# Varying a nanobody against a Microvirga dehydrogenase

The target was a dehydrogenase from Microvirga.

Target sequence: MSRFNAMQAEACYDQIEQDIIRAYVQLALTPDHADGSRTIRLAQFGAVEVRLSEAPLEDTPPTVPPFWVEIYSYESDSIVDSCGCFEFDEDELSAAVELVIEAQQGQLLH

Starting nanobody: QVQLQESGGGLVQPGGSLRLSCAASGFTVSVMGMSWVRQAPGEGREWVSSITPAVGQTYYADSVKGRFTIARDNVKNTLYLLMDSLKSDDTAVYYCAKSAKNPFFFANYDYWGQGTQVTVSS

The predicted pose of the binder on its target:
């Protein structure tokens, strides 16, 4: 029978959205890696981990998003999908939430 | 072993077009971030364009946006740069580069091609 977390099926969007916003705020307090970037974990869904990263500001072109929501696969040891955000405005935040939802639902089957 | 080999450069008049190719071996172009970087004489390297892994989102420097198009052909394992409306300021050696780490494809490259010369002259 289904192993879904039924409590999160419809409220999942709002919860993921809040988790992203919280992580975005917390990223400012996160120590830089040696290359000047910063990363925190948002969530884990089975074989994938969701990360929020900030690129080094000095070397980031203005046309490239500084913030990235990334889907990391433990099985392939690689980033398998990502979504770039400049400031997490409404459209960018919505796209990021949809990326996380797709990862939760096993998006690689598409 | 990872190798990248650019081709398609040449001499072209202002307003002209070129298509650069980057044949890749030792990895699949769709699983890594790929970029074009150029270097004009006496200048530092300038990021031009990138395509992300998987779905392939594209990004461009302001100086080329609307004129250049990055694309890839997963069957031929080849990255392209389609350049339209070329200007004298586009004169440079163009390098194909493989990202070392996503999402920092614009700054962190672990492999480079030999470059191909593009010259836009009146």
């Amino acid at each position: 029978m289904s192993r879904f977390n039924a409590m999160q099926a419809e409220a999942c969007y709002d919860q993921i959205e809040q988790d992203i916003i919280r992580a975005y705020v917390q990223l400012a307090l996160t120590p830089d890696h040696a290359d000047g970037s910063r990363t925190i974990r948002l969530a884990q869904f089975g074989a994938v981990e969701v990360r929020l990263s900030e690129a080094p500001l000095e070397d980031t072109p203005p046309t490239v998003p500084p913030f990235w929501v990334e889907i990391y696969s433990y099985e392939s040891d690689s980033i398998v999908d990502s979504c770039g955000c400049f400031e997490f405005d409404e459209d960018e935040l919505s796209a990021a939430v949809e990326l996380v939802i797709e990862a939760q639902q096993g998006q690689l089957l598409h | 072993q990872v190798q990248l080999q650019e081709s398609g450069g040449g001499l072209v008049q202002p307003g002209g077009s070129l298509r650069l190719s980057c044949a890749a071996s030792g990895f699949t172009v769709s699983v890594m971030g790929m970029s074009w970087v150029r270097q004009a004489p006496g200048e530092g390297r300038e990021w031009v364009s990138s395509i992300t892994p998987a779905v392939g989102q594209t990004y461009y420097a302001d100086s080329v946006k609307g004129r250049f198009t990055i694309a890839r052909d997963n069957v031929k394992n080849t990255l392209y740069l389609l350049m339209d409306s070329l200007k004298s300021d586009d004169t440079a050696v163009y390098y194909c580069a493989k990202s070392a780490k996503n999402p920092f494809f614009f700054a962190n490259y672990d492999y480079w091609g030999q470059g191909t010369q593009v010259t836009v002259s009146s």

All structures and binding outcomes described here were predicted by computer, not measured.

## CDR3 and the surface around target Trp68

The first mutant combined P103G and F106W in CDR3 (numbering runs sequentially along each chain). Binder Pro103 had rested on target Trp68 and Glu70, and Phe106 on target Asp59, Pro61 and Val64. The predicted interaction gained strength over the starting design, and this mutant became the baseline.

Gly103 made no steady contact, while Trp106 lay against target Ala55, Thr60, Pro61, Val64 and Trp68 and hydrogen-bonded to the backbone of target Asp59. Binder Ala54 also reached target Asp81. Either the broader ring or a more flexible loop could explain the gain.

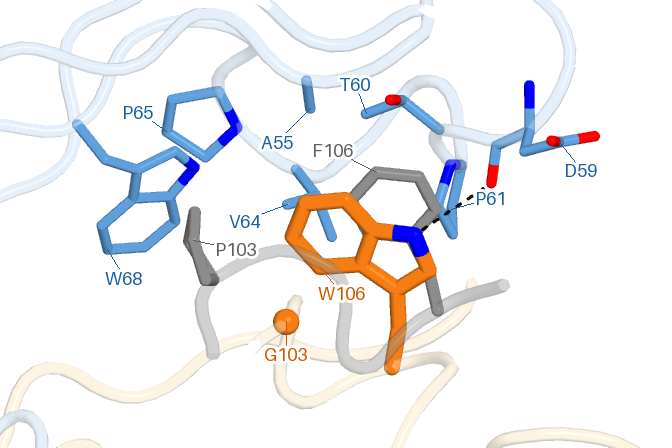
F106W and P103G are shown near target Asp59, Pro61, Val64 and Trp68, with old side chains gray, new ones orange and target residues blue. These views use one predicted model apiece and draw its polar contacts as dashes; the discussion ignores those that don't recur across predictions.

K101M replaced a CDR3 lysine that lay against target Asp77 and Ser78. For binding to the target, the mutation was predicted to be detrimental, and Lys101 stayed. Methionine touched the same residues, so the likely cost was the loss of a positive charge beside the acidic Asp77.

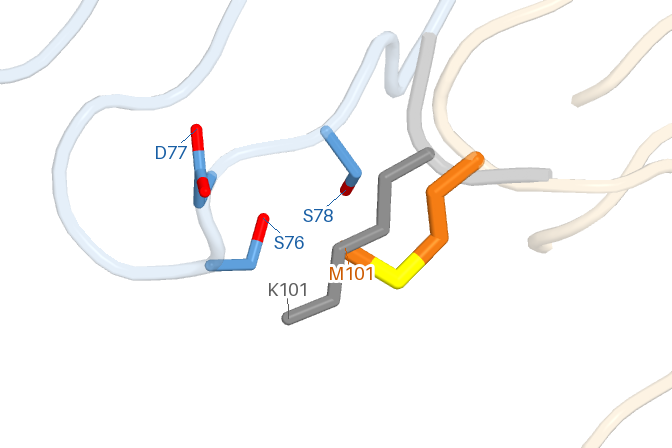
K101M is shown beside target Ser76, Asp77 and Ser78.

The next mutant carried Y59L, K101I, F104V and F105I. Binder Tyr59 had covered target Val64, Pro65 and Trp68, and Lys101 had met target Asp77 and Ser78. Phe104 had sat among target Ser37, Ser53, Ala55, Pro56 and Trp68, the last of which Phe105 also touched.

The combination was predicted to be a major setback and was dropped. The nanobody could not be placed reliably, perhaps because branched aliphatic side chains could not replace the broad rings surrounding target Trp68.

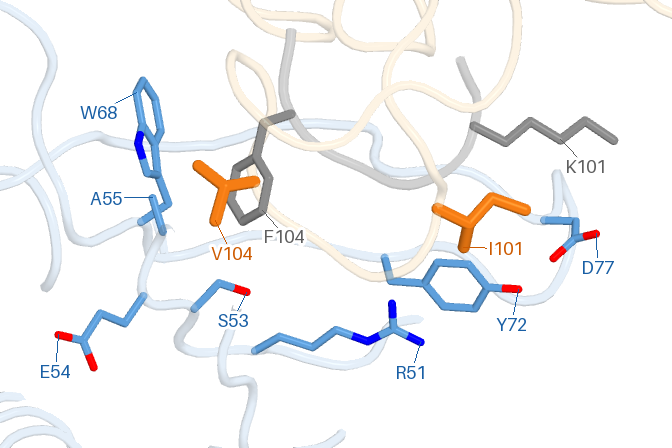
F104V and K101I are shown with target Ser53, Ala55, Trp68 and Asp77.

## The CDR loops along target residues 77 to 84

M32Y, V55R, Q57R and N102G were made together. Binder Met32 had grazed target Ser78, and Asn102 had grazed target Arg51 and Tyr72. Val55 had leaned on target Asp81 and made a backbone hydrogen bond to it, while Gln57 had bonded to the backbone of target Gly84.

Introducing these mutations sharply lowered the predicted affinity, and the baseline stood. With no dependable model of the complex, the loss could not be assigned to any one of them.

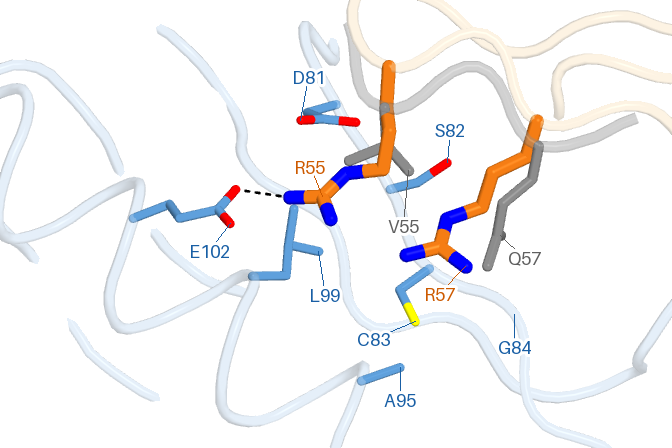
V55R and Q57R are shown near target Asp81, Gly84 and Glu102.

Another mutant joined V31S, Q57S, K101H and N108D. Binder Val31 had brushed target Ile79 and Val80, Gln57 had bonded to target Gly84, Lys101 had met target Asp77 and Ser78, and Asn108 had lacked a steady partner.

The modelled interaction lost much of its strength against the baseline, and the mutant was discarded. Its placement was uncertain, but removing a positive charge and adding a negative one may have suited this acidic surface poorly.

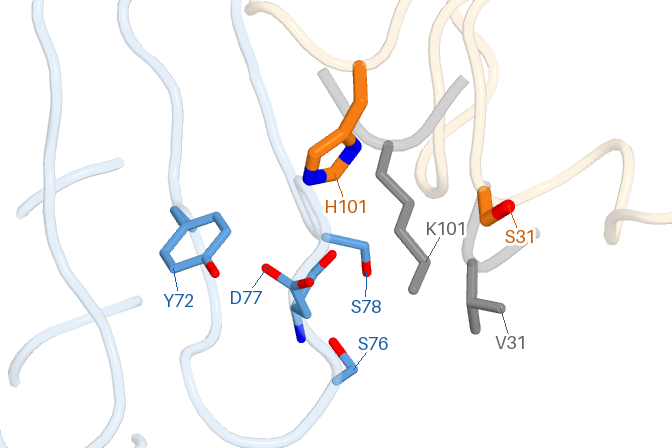
K101H and V31S are shown with target Tyr72, Asp77 and Ser78.

T52H and K101R altered a CDR2 threonine that touched target Trp68 and the lysine beside target Asp77 and Ser78. For predicted binding, the pair was strongly detrimental and was not kept. No clear binding geometry emerged. Arginine preserves the positive charge, so its bulkier tip, or crowding by histidine near target Trp68, seemed a likelier cause.

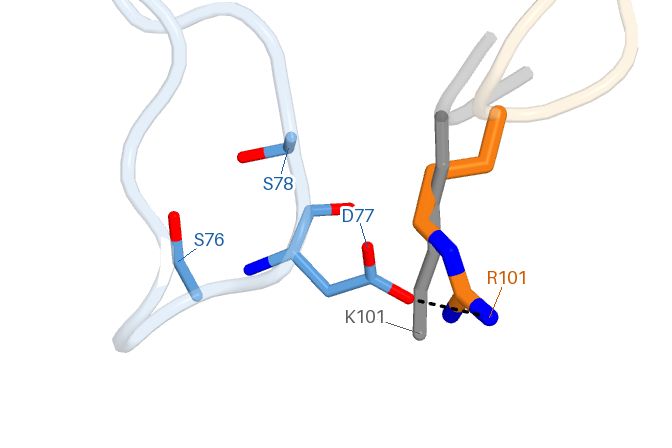
K101R is shown next to target Ser76, Asp77 and Ser78.

## The binder's aromatic cluster

A54R, N102V, F104Y and F105A came as a set. Binder Ala54 had touched target Asp81, and Asn102 had skimmed target Arg51 and Tyr72. Both phenylalanines had contacted target Trp68, with Phe104 extending to target Ser37, Ser53, Ala55 and Pro56.

The set was a severe setback in the prediction and was left behind. The complex could not be modelled with confidence, although removing the Phe105 ring from target Trp68 was one plausible contributor.

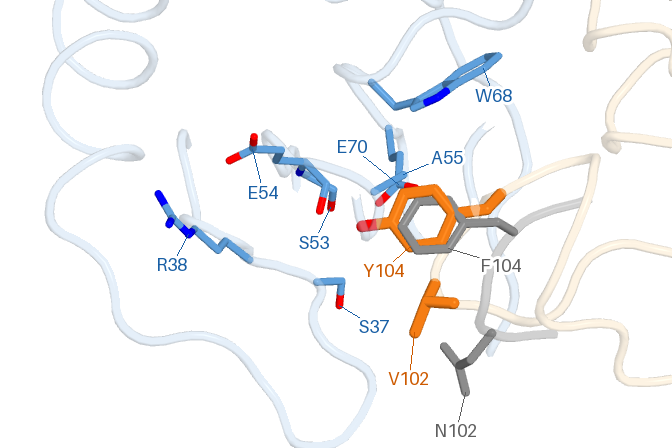
F104Y and N102V are shown with target Ser37, Ser53, Trp68 and Glu70.

The following mutant contained V55L, Y59F, F105Y and W106Y. Binder Val55 had contacted target Asp81, while Tyr59, Phe105 and Trp106 had all touched target Trp68. Tyr59 and Trp106 had also shared target Val64. Introducing the mutations lowered the computed affinity, so the baseline was retained.

Leu55 kept the backbone bond to target Asp81 but leaned on target Cys83, and Phe59 lost target Val64. Tyr105 added a hydrogen bond to target Ser82. Tyr106 bonded to target Thr60 instead of Asp59 and no longer reached target Ala55 or Trp68. The new polar contacts apparently did not repay the lost packing.

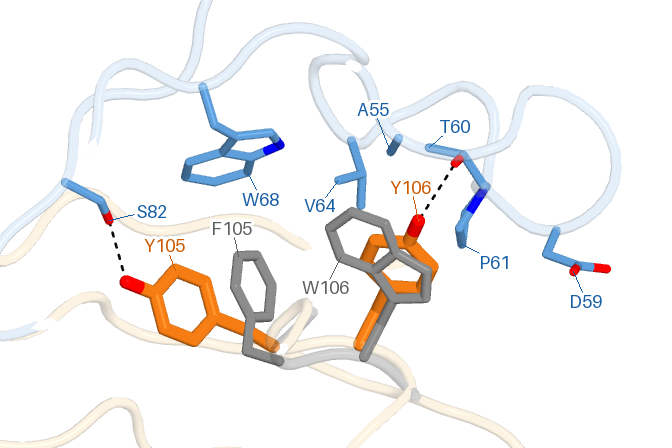
W106Y and F105Y are shown among target Thr60, Val64, Trp68 and Ser82.

F104V and W106Y shrank the binder side chains that flanked target Ala55 and Trp68, with Phe104 also reaching target Pro56 and Trp106 target Pro61. The predicted interaction was far weaker than the baseline's, and neither mutation was kept. No trustworthy bound arrangement was found. W106Y had appeared in the milder loss just before, which cast suspicion on F104V without isolating it.

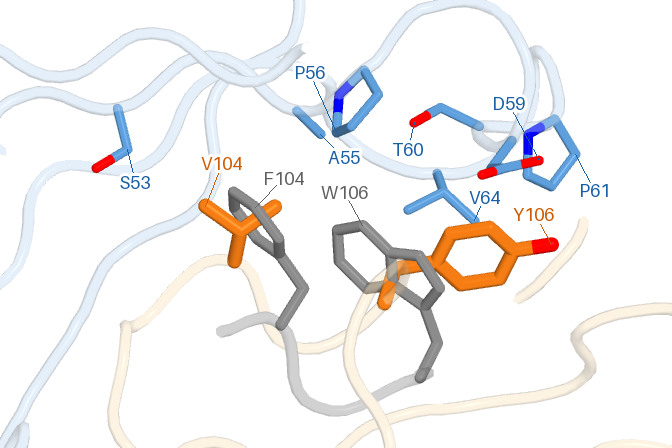
W106Y and F104V are shown with target Ala55, Pro56, Pro61 and Val64.

N102G and F104Y removed the asparagine that skimmed target Arg51 and Tyr72 and added a hydroxyl to the ring lying between target Ser37, Pro56 and Trp68. For modelled binding, the pair was about neutral, and the baseline was unchanged.

Gly102 had no steady partner, Tyr104 kept only target Ala55 and Pro56, and binder Trp106 lost target Trp68. These sparser contacts did not explain why the prediction held up.

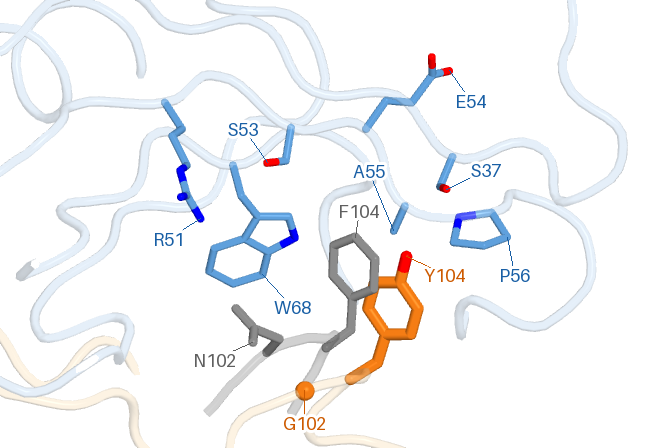
F104Y and N102G are shown near target Arg51, Ala55, Pro56 and Trp68.

## CDR2 between target Asp81 and Trp68

V55R was next made alone, replacing the valine that rested on target Asp81 and bonded to it through the backbone. The mutation was a likely improvement in predicted binding and entered the baseline.

Arg55 formed salt bridges with target Asp81 and Glu102. A long, positive side chain probably suited these carboxylates better than a short, nonpolar one. The same mutation had been part of a much poorer mutant earlier, which showed how a combination can conceal a useful change.

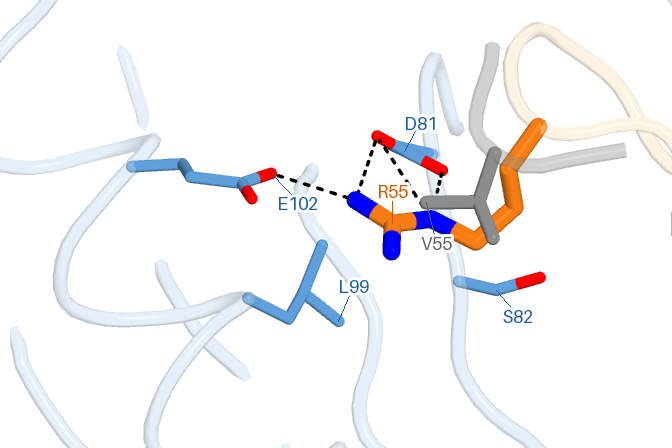
V55R is shown with target Asp81, Ser82, Leu99 and Glu102.

T52Y, A54V, Y59F and F104M followed. Binder Thr52, Tyr59 and Phe104 had all bordered target Trp68, and Ala54 had touched target Asp81. Introducing the group greatly lowered the expected affinity, and it was set aside. The nanobody had no reliable position on the target. A bulky residue at 52 or the missing ring at 104 may have disturbed the fit around target Trp68.

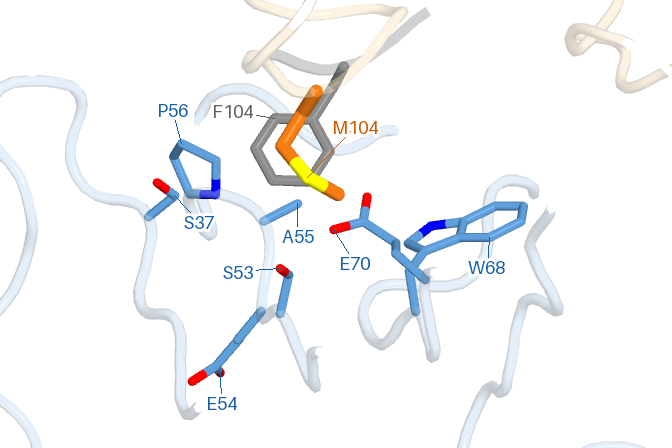
F104M is shown among target Ser37, Ala55, Pro56 and Trp68.

A further mutant combined V31D, T52S, S99G and W106F. Binder Val31 had brushed target Ile79, Thr52 had touched target Trp68, and Ser99 had made no steady contact. Trp106 had covered target Ala55, Thr60, Pro61, Val64 and Trp68. The computed interaction gained strength over the baseline, and all four mutations were carried forward.

Asp31 still brushed target Ile79, Ser52 only grazed target Ser82, and Gly99 had no steady partner. Phe106 kept the tryptophan's packing partners without its hydrogen bond to target Asp59. These contacts did not account for the gain, which may have come from a subtle change in loop shape.

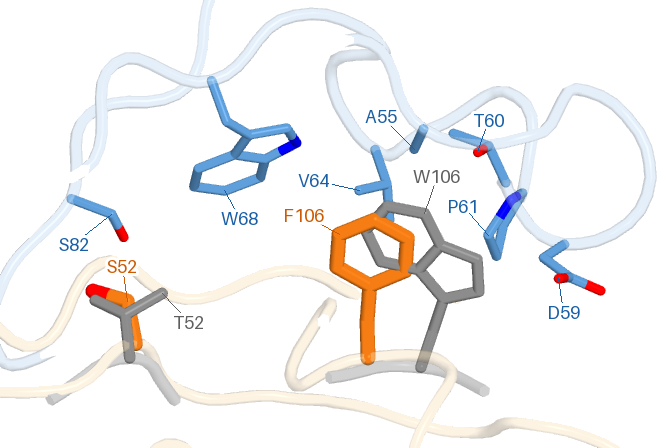
W106F and T52S are shown with target Pro61, Val64, Trp68 and Ser82.

## CDR3 and its CDR2 neighbours

A54R, N102G, F106W and N108P were applied together. In this baseline, binder Ala54 touched target Asp81, and Asn102 hydrogen-bonded to target Arg51 while resting on target Tyr72. Phe106 covered the patch around target Pro61, and Asn108 had no steady partner. For predicted binding, the combination was highly detrimental and was rejected.

Arg54 touched target Val80 and Asp81, binder Arg55 gained packing against that aspartate, and Trp106 regained the bond to target Asp59. Neither Gly102 nor Pro108 made steady contact. Binder Pro53 lost target Val80, and Lys101 lost a backbone-to-backbone hydrogen bond with target Ile79, suggesting that CDR3 had shifted.

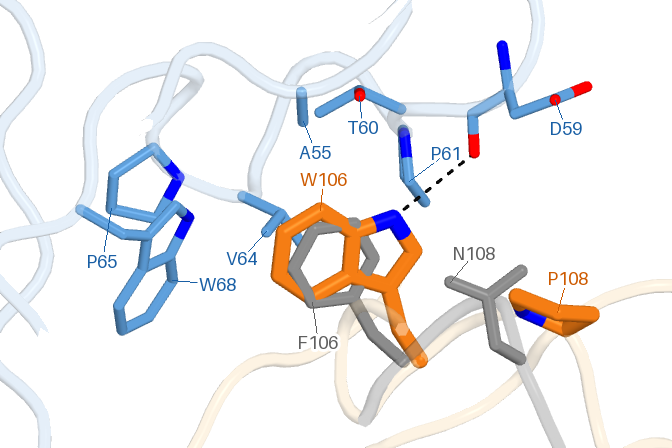
F106W and N108P are shown with target Asp59, Pro61, Val64 and Trp68.

G103K gave a long side chain to a position that had lightly touched target Glu70 and Ile79. It was predicted to be a large setback, so glycine remained.

Lys103 found no steady partner, binder Tyr59 lost target Val64, and the backbone bond between Lys101 and target Ile79 disappeared again. Glycine probably allowed a close fit or backbone turn that lysine could not, consistent with the earlier gain when Pro103 was replaced.

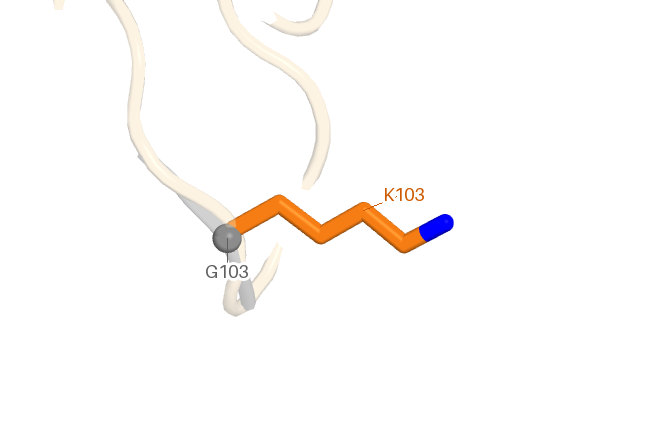
G103K is shown with no target residue close enough to be drawn.

A54R and F106W were then paired alone, replacing the alanine against target Asp81 and the phenylalanine on target Ala55, Thr60, Pro61, Val64 and Trp68. Introducing them kept the predicted affinity about level, and the baseline stood.

Both new residues kept the old partners, with no added salt bridge or hydrogen bond. The large loss when N102G and N108P accompanied them therefore pointed to those two mutations, perhaps through the missing bond to target Arg51 or a backbone constrained by proline.

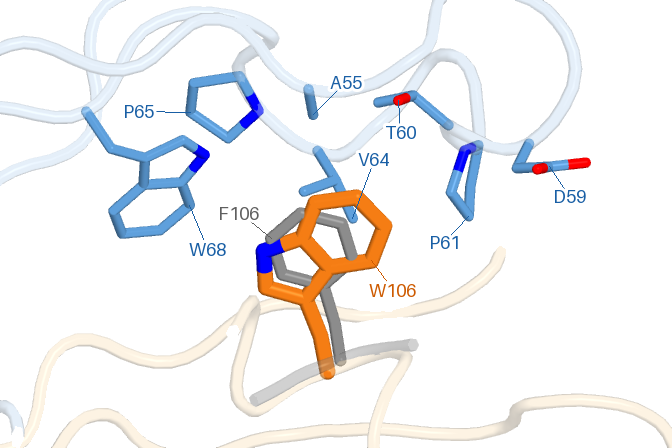
F106W is shown against target Ala55, Thr60, Pro61, Val64 and Trp68.

## The whole interface

The best design carried V31D, T52S, V55R, S99G and P103G, with position 106 back at phenylalanine. It was predicted to bind far better than the start, through a confidently modelled interface.

Final sequence: QVQLQESGGGLVQPGGSLRLSCAASGFTVSDMGMSWVRQAPGEGREWVSSISPARGQTYYADSVKGRFTIARDNVKNTLYLLMDSLKSDDTAVYYCAKGAKNGFFFANYDYWGQGTQVTVSS

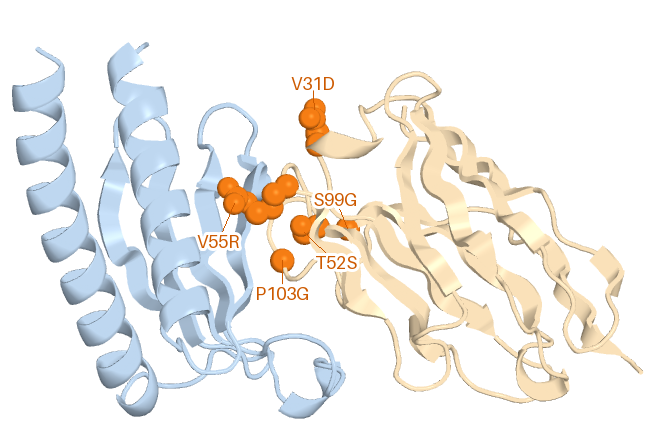
The final complex is shown with the target pale blue, the binder pale orange and side chains that differ from the start as orange spheres.

The predictions favored aromatic rings around target Trp68, supplied by binder Tyr59, Phe104, Phe105 and either phenylalanine or tryptophan at 106. Tyrosine was tolerated at 104 in one pairing. In the framework, Trp47 rested on target Pro61 and Val64, and the Tyr60 backbone bonded to target Thr63.

They also favored well-placed positive charges: Arg55 between target Asp81 and Glu102, and Lys101 beside target Asp77 with its backbone bonded to target Ile79. Glycine suited binder position 103, next to Asn102 and its hydrogen bond to target Arg51. Positive charge did not help everywhere, since Arg54 brought no evident gain and Lys103 was predicted to be very costly.

The predictions also argued against methionine at 101. Non-aromatic residues at 104 or 105, tyrosine at 106, bulky residues at 52 and substitutions at 57 or 108 appeared only in poorer mutants, though always alongside other mutations.